Engineer: The target is a bacterial metal-binding protein, with this sequence: MLHRRAVLALGLLALAPRRAWAAAPDIDVYSDPSCGCCGAWVRHLEANGFRVRTHDLAADALAALKRARGITDALASCHTALVGGYVVEGHVPAADIRRLIAENAPARGLTVPGMPGGSPGMEGAPRERFDVLLIDLRGGTRPYATY

The starting minibinder is: SLKELFSKNQMMIKKALSFLLDQSRRDPSWKKLFLAFYRFYKRARNGILTLRDIRRIKRKIRRKARKDKKHRRRLRRILRKLDRFEREYKRVIQ

Backbone model:
């Protein structure tokens, strides 16, 4: 006789919000208007379920955004994105962005420094291994994923 | 220092690299120039760029600008920025 009440309780838990990708997350991508590599990365994000809003910034404004989010020259890439309270710098694979958001990890965000060949949006360059780095709340970095 | 030189110029270099990548996706005749510029970029970022590297990439861009009327203005603009970069490089290595 316990099973009917237990089933109703489990049904209510199944209705609780999940951090799954039920709705497409918004991501704001900031780049210099003459930067061509952003388009390929944006298409990669869209193919992976993101809704992308693009913003042109003059070079000085883009540099200021990077500084405000703790993106040093060593960590910097061509474009900077904001999603879910995180900064995402450069050619970060969409899967790693999704994973970070789902984990809700305490961090500033992710970076792929430079423009490594074979990273999303850089498929025409010679393939090289690259790390996705997590930028912690203190501005330190550690490997988050390796390709 | 060469580190400061790259930092100051990295956005110009990345923008040129992005343009060349786009062209190489659309037209295979751009692939060699793109790959040469990618090598130039990697050497600049890693602090091992030489004056020969700068002169070589300028020659390749100049050659492409003579052949390609559609993008000649953009390529000449990149050349002018690389001329400035070369002058800055020479000052750094003195």
């Amino acid at each position: 006789m316990l099973h009917r009440r237990a089933v109703l309780a489990l049904g209510l838990l199944a209705l609780a919000p999940r951090r799954a990708w039920a709705a497409a997350p918004d991501i704001d991508v900031y780049s210099d208007p003459s930067c061509g590599c952003c388009g390929a990365w944006v298409r990669h994000l869209e193919a992976n379920g993101f809704r992308v809003r693009t913003h042109d910034l003059a070079a000085d404004a883009l540099a200021a955004l990077k500084r405000a989010r703790g993106i040093t020259d060593a960590l910097a890439s061509c474009h900077t994105a904001l999603v879910g309270g995180y900064v995402v710098e450069g050619h970060v694979p969409a899967a790693d962005i999704r994973r970070l958001i789902a984990e809700n990890a305490p961090a500033r965000g992710l970076t792929v420094p430079g423009m490594p060949g074979g990273s999303p949006g850089m498929e025409g360059a010679p393939r090289e291994r690259f790390d996705v780095l997590l930028i912690d709340l203190r501005g330190g970095t550690r490997p988050y994923a390796t390709y | 220092s060469l580190k400061e030189l790259f930092s100051k110029n990295q956005m110009m270099i990345k923008k040129a690299l992005s343009f060349l990548l786009d062209q190489s996706r659309r037209d295979p005749s751009w692939k060699k120039l793109f790959l040469a510029f990618y090598r130039f970029y990697k050497r600049a970022r890693n602090g091992i760029l030489t004056l020969r590297d700068i002169r070589r990439i300028k020659r390749k861009i100049r050659r492409k600008a003579r052949k390609d009327k559609k993008h000649r203005r953009r390529l000449r603009r990149i050349l002018r920025k690389l001329d400035r970069f070369e002058r800055e490089y020479k000052r750094v290595i003195q």

Analyst: All structures here are models, and every effect on binding is a computed estimate that no experiment has tested.

Engineer: The first candidate changes tyrosine 38 to isoleucine in the binder's second helix. The tyrosine rests against target Ala125 and Pro126 and hydrogen-bonds to Glu128 and the Gly117 backbone. Is predicted binding preserved, improved, or reduced?

Analyst: Reduced. Isoleucine keeps only the Ala125 contact, and the salt bridges from binder Arg25 and Lys42 to target Glu123 and Glu128 disappear. A shorter side chain without a hydroxyl probably cannot span this target loop.

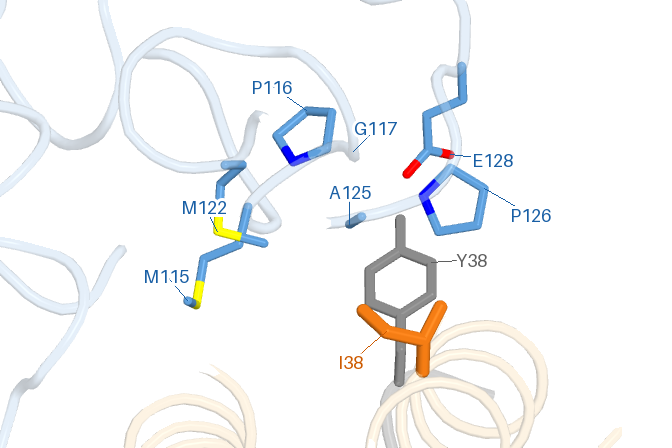
Tyrosine 38 to isoleucine, with the old side chain gray, the new one orange, and target residues including Gly117, Ala125 and Glu128 blue. Dashes in these pictures mark polar contacts in a single prediction; some don't hold up in repeat predictions, and the text doesn't count them.

Engineer: Binder alanine 44, also in the second helix, has no lasting target contact. Would alanine 44 to glutamine be a step backward?

Analyst: No, the prediction is more like standing still. Glutamine finds no steady partner on the target either, which probably explains the indifference.

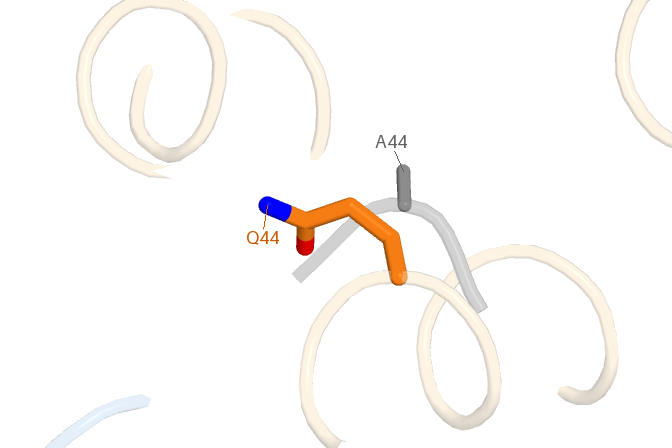
Alanine 44 to glutamine, with no target residue near enough to draw.

Engineer: In the binder's first helix, leucine 21 lies against target Met122. Does leucine 21 to arginine leave binding unchanged?

Analyst: Yes, essentially unchanged in the model, so leucine stays. Arginine hydrogen-bonds to the target's Gly121 backbone. Binder Met11 and Lys42 gain contacts, while binder Ser18 loses its bonds to the backbone of target Gly36 and Cys37. The gains and losses may cancel.

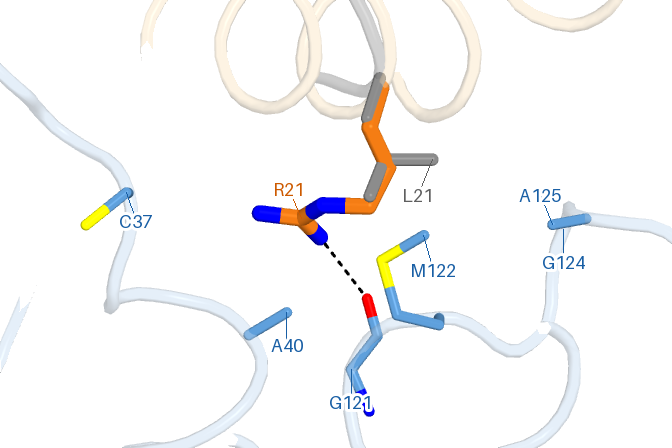
Leucine 21 to arginine, near target Gly121 and Met122.

Engineer: Neighboring aspartate 22 just grazes target Gly36. My claim is that aspartate 22 to glutamine makes a better binder than the parent sequence. Agree or disagree?

Analyst: Disagree; it's predicted to be about equal. Glutamine also only grazes Gly36, so removing the negative charge seems to achieve little by itself.

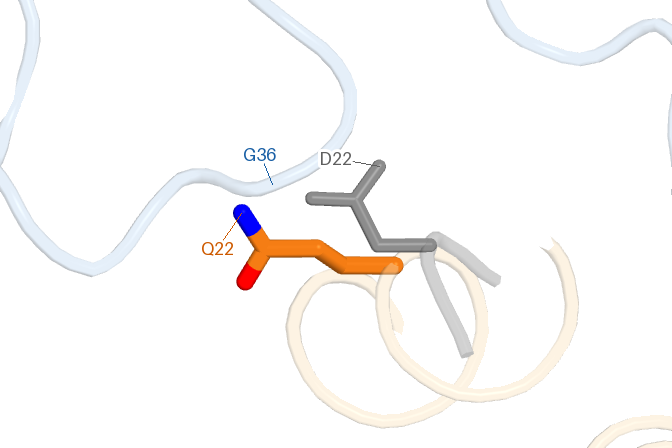
Aspartate 22 to glutamine, beside target Gly36.

Engineer: At that same marginal contact, is binding tightened or loosened by aspartate 22 to methionine?

Analyst: Tightened, by the look of the model, and this becomes the parent sequence. Methionine brushes target Gly36 and Arg43. A flexible nonpolar chain may suit this spot better than a polar one, though such faint contacts explain little.

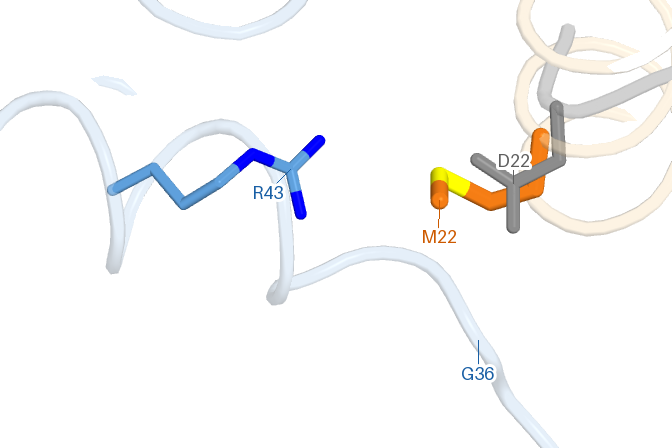
Aspartate 22 to methionine, with target Gly36 and Arg43.

Engineer: Lysine 81, in the binder's fourth helix, makes no stable contact with the target. State how lysine 81 to glutamate alters the interaction.

Analyst: It leaves the predicted interaction about the same. Glutamate does not engage the target either, so the charge reversal is probably too remote to matter.

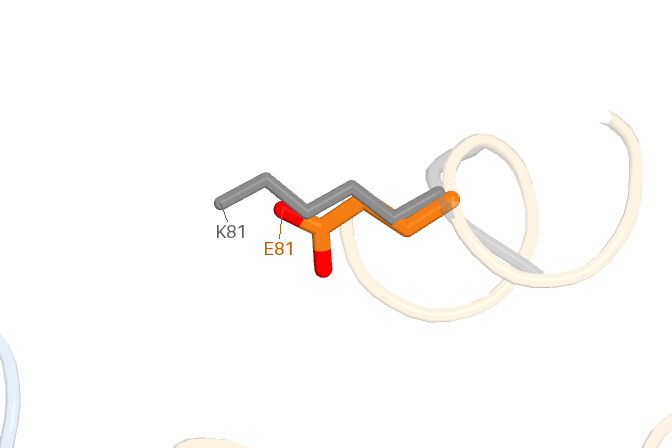
Lysine 81 to glutamate, with no target residue in drawing range.

Engineer: Binder tyrosine 38 lies against target Gly117, Ala125 and Pro126, still bonding to Gly117 and Glu128. Is binding preserved, improved, or reduced following tyrosine 38 to leucine?

Analyst: Reduced, according to the prediction. Leucine scarcely reaches Pro126, and binder Tyr41 loses its bond to the target's Met115 backbone. Hydrophobic character alone appears unable to replace tyrosine's broad ring and hydrogen bonds.

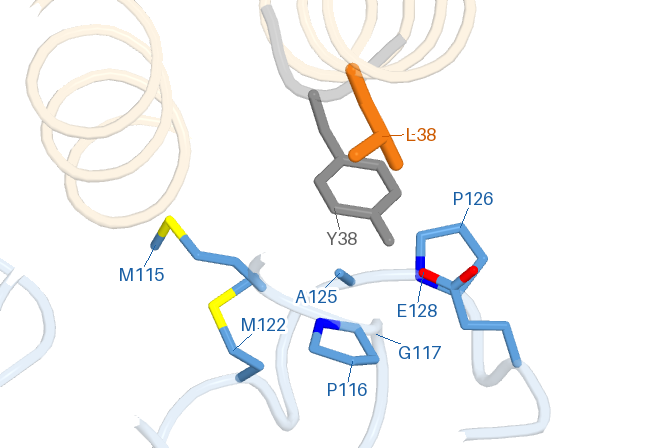
Tyrosine 38 to leucine, among target Gly117, Ala125, Pro126 and Glu128.

Engineer: Glutamine 10, in the binder's first helix, hydrogen-bonds to the backbone of target Asp73. Would glutamine 10 to tyrosine be a step backward?

Analyst: Yes, predicted binding worsens. Tyrosine touches target Ser77 and Gly114 and bonds to the Gly114 backbone. However, the Asp73 bond goes, as does the one from binder Lys14 to the target's Ala76 backbone. Accommodating the ring may cost more than its new contacts return.

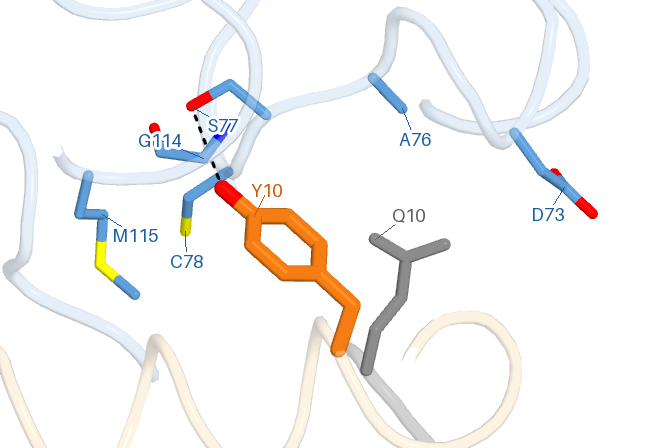
Glutamine 10 to tyrosine, near target Asp73, Ala76, Ser77 and Gly114.

Engineer: Lysine 31, in the binder's second helix, hydrogen-bonds to the backbone of target Gly124. Does lysine 31 to arginine leave binding unchanged?

Analyst: No, computed binding goes up, and Arg31 joins Met22 in the parent sequence. Arginine bonds to the same backbone, so the contacts do not explain the gain. Its broader guanidinium group might offer better hydrogen-bond geometry.

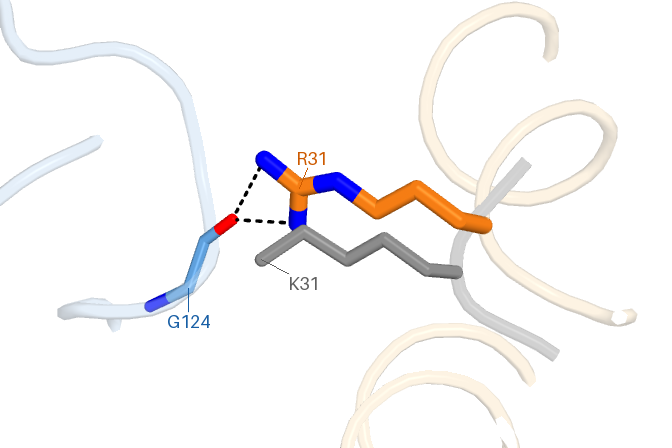
Lysine 31 to arginine, beside target Gly124.

Engineer: In this parent sequence, Met22 sits against target Gly36. I claim that reverting methionine 22 to aspartate gives a better binder. Agree or disagree?

Analyst: Disagree; it's expected to bind worse. Aspartate holds no steady target contact. This matches the earlier comparison and suggests that methionine's packing is useful with binder Arg31 present too.

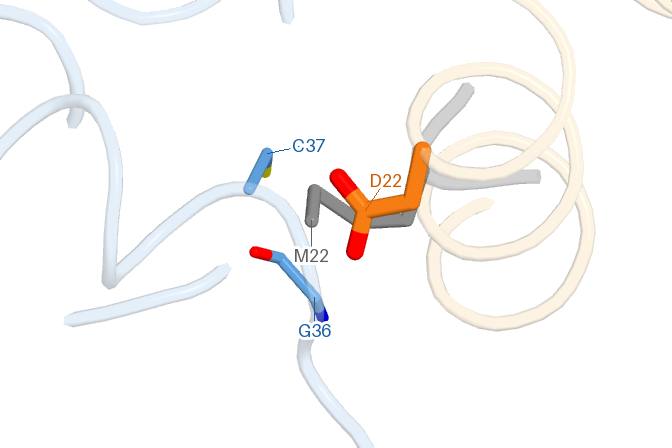
Methionine 22 to aspartate, near target Gly36 and Cys37.

Engineer: Methionine 22 to serine puts a small polar group at that Gly36 contact. Is binding tightened or loosened?

Analyst: Loosened, judging by the model. Serine only skims Gly36, and is probably too short to cover the surface that methionine does.

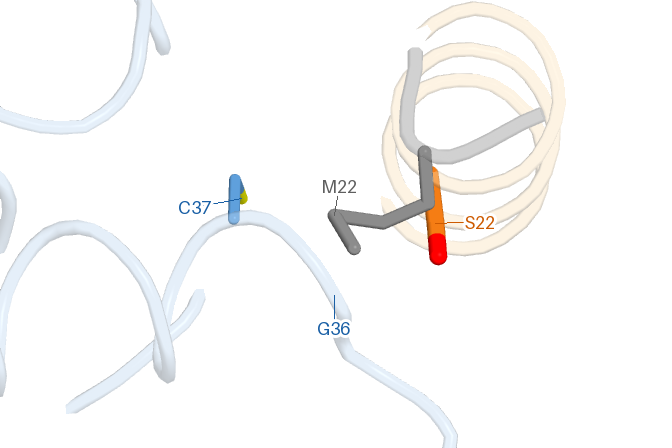
Methionine 22 to serine, near target Gly36 and Cys37.

Engineer: Lysine 15, in the binder's first helix, rests against target Asp32 and forms a salt bridge with it. State how lysine 15 to glutamate alters the interaction.

Analyst: The predicted interaction is diminished. Glutamate places a negative charge close to the negative Asp32, presumably turning attraction into repulsion. Unlike at binder position 81, this reversal has a charged target neighbor.

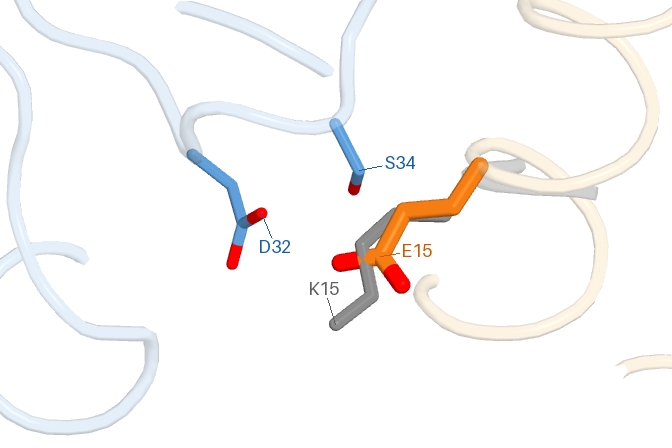
Lysine 15 to glutamate, with target Asp32 and Ser34.

Engineer: Returning to the binder residue that covers target Gly36, is binding preserved, improved, or reduced following methionine 22 to histidine?

Analyst: Reduced, in the prediction. Histidine makes no lasting target contact, and binder Gln10 loses its bond to target Asp73. A rigid, polar ring may be unable to settle where methionine does.

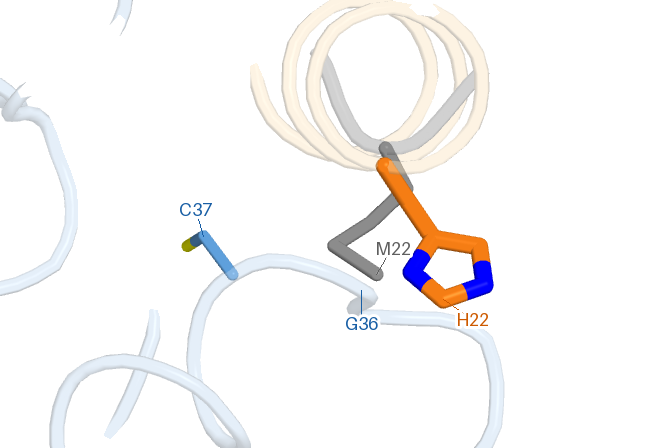
Methionine 22 to histidine, near target Gly36 and Cys37.

Engineer: Would methionine 22 to glutamine, a chain of similar length at the Gly36 contact, be a step backward?

Analyst: Yes, modeled binding worsens. Glutamine only brushes Gly36, although binder Lys42 gains packing against target Glu128. Since similar length is insufficient, methionine's nonpolar character probably matters.

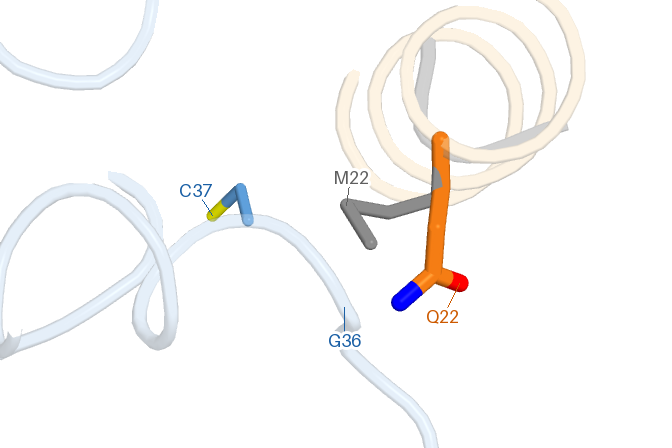
Methionine 22 to glutamine, near target Gly36 and Cys37.

Engineer: Tyrosine 38 to histidine changes the binder ring that contacts target Gly117, Ala125, Pro126 and Glu128. Does it leave binding unchanged?

Analyst: No, predicted binding goes down. Histidine touches Ala125 and bonds to the target's Met115 backbone, but gives up the other partners. Contacts elsewhere shift both ways, with binder Ser7 and Ser18 losing hydrogen bonds. Like isoleucine and leucine, histidine seems to lack the reach to link Gly117 and Glu128.

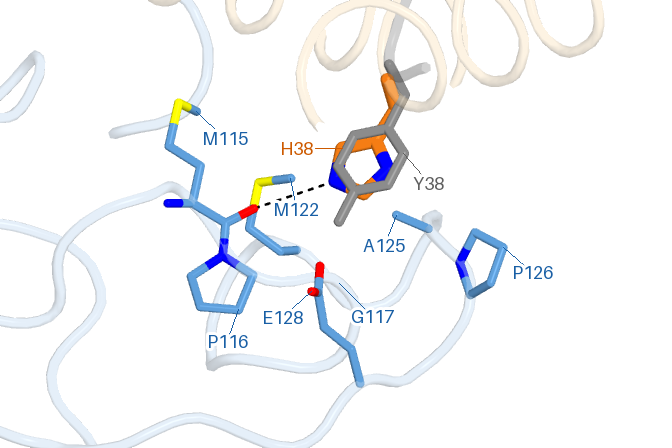
Tyrosine 38 to histidine, among target Met115, Gly117, Ala125 and Glu128.

Engineer: Tyrosine 41, in the binder's second helix, hydrogen-bonds to the backbone of target Met115. I claim that tyrosine 41 to glycine beats the parent sequence. Agree or disagree?

Analyst: Disagree; predicted binding is about equal, and tyrosine stays. Glycine has no steady target contact, and binder Ser7 and Gln10 lose their bonds to target Asp73. New contacts may compensate: binder Met11 meets target Ala76 and Ser77, and binder Arg25 bonds to the target's Glu123 backbone.

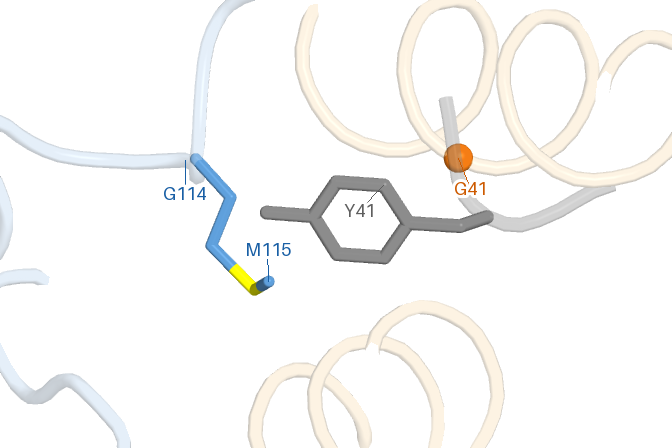
Tyrosine 41 to glycine, beside target Gly114 and Met115.

Engineer: Lysine 14, in the binder's first helix, touches target Ser77 and Met115 and hydrogen-bonds to the Ala76 backbone. With lysine 14 to phenylalanine, is binding tightened or loosened?

Analyst: Tightened, and by a large margin in the prediction, so the edit is kept. The ring nestles against target Ser77, Cys78, Gly114 and Met115. Binder Tyr38 and Lys42 gain packing against target Glu128, and binder Arg45 against target Pro113. The Ala76 bond is lost, as is binder Ser7's bond to target Asp73. Filling the space between two target loops with a nonpolar ring probably outweighs those losses.

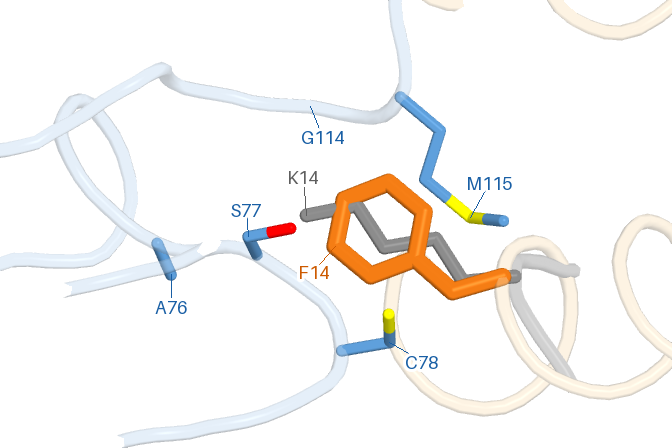
Lysine 14 to phenylalanine, among target Ser77, Cys78, Gly114 and Met115.

Engineer: Which candidate is best overall?

Analyst: The one combining aspartate 22 to methionine, lysine 31 to arginine and lysine 14 to phenylalanine. It is predicted to bind far better than the starting design, with a confidently modeled interface.

Its sequence is: SLKELFSKNQMMIFKALSFLLMQSRRDPSWRKLFLAFYRFYKRARNGILTLRDIRRIKRKIRRKARKDKKHRRRLRRILRKLDRFEREYKRVIQ

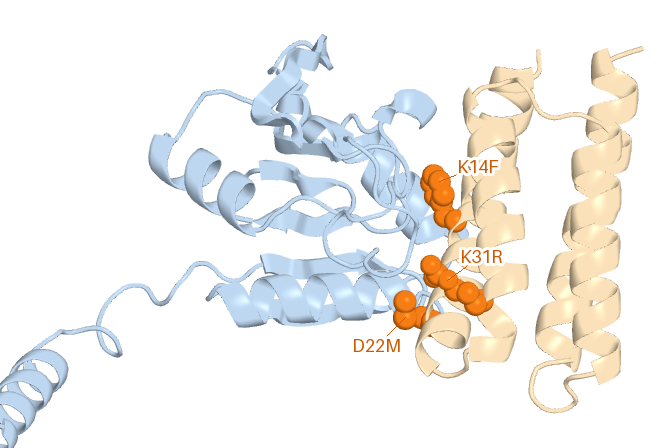
The final complex, with the target pale blue, the binder pale orange, and side chains that differ from the start as orange spheres.

Engineer: What does this target want from a binder?

Analyst: The predictions favor an interface carried by the binder's first two helices. On the first, they favor phenylalanine at 14 against the target loops around Cys78 and Met115, a positive charge at 15 facing target Asp32, and nonpolar methionine at 22 over target Gly36. On the second, they favor arginine at 31 by target Gly124, and tyrosine at 38, which combines packing with hydrogen bonds to target Gly117 and Glu128. Binder Ser18, Arg25 and Lys42 add polar contacts, and Leu17, Phe34 and Leu35 add packing, though no edit tests these.

The predictions argue against glutamate at binder position 15, polar replacements at 22, smaller side chains at 38 and tyrosine at 10. The edits at 21, 41, 44 and 81 make little difference. A new contact alone is no guarantee of better predicted binding, so weigh each against the contacts it displaces.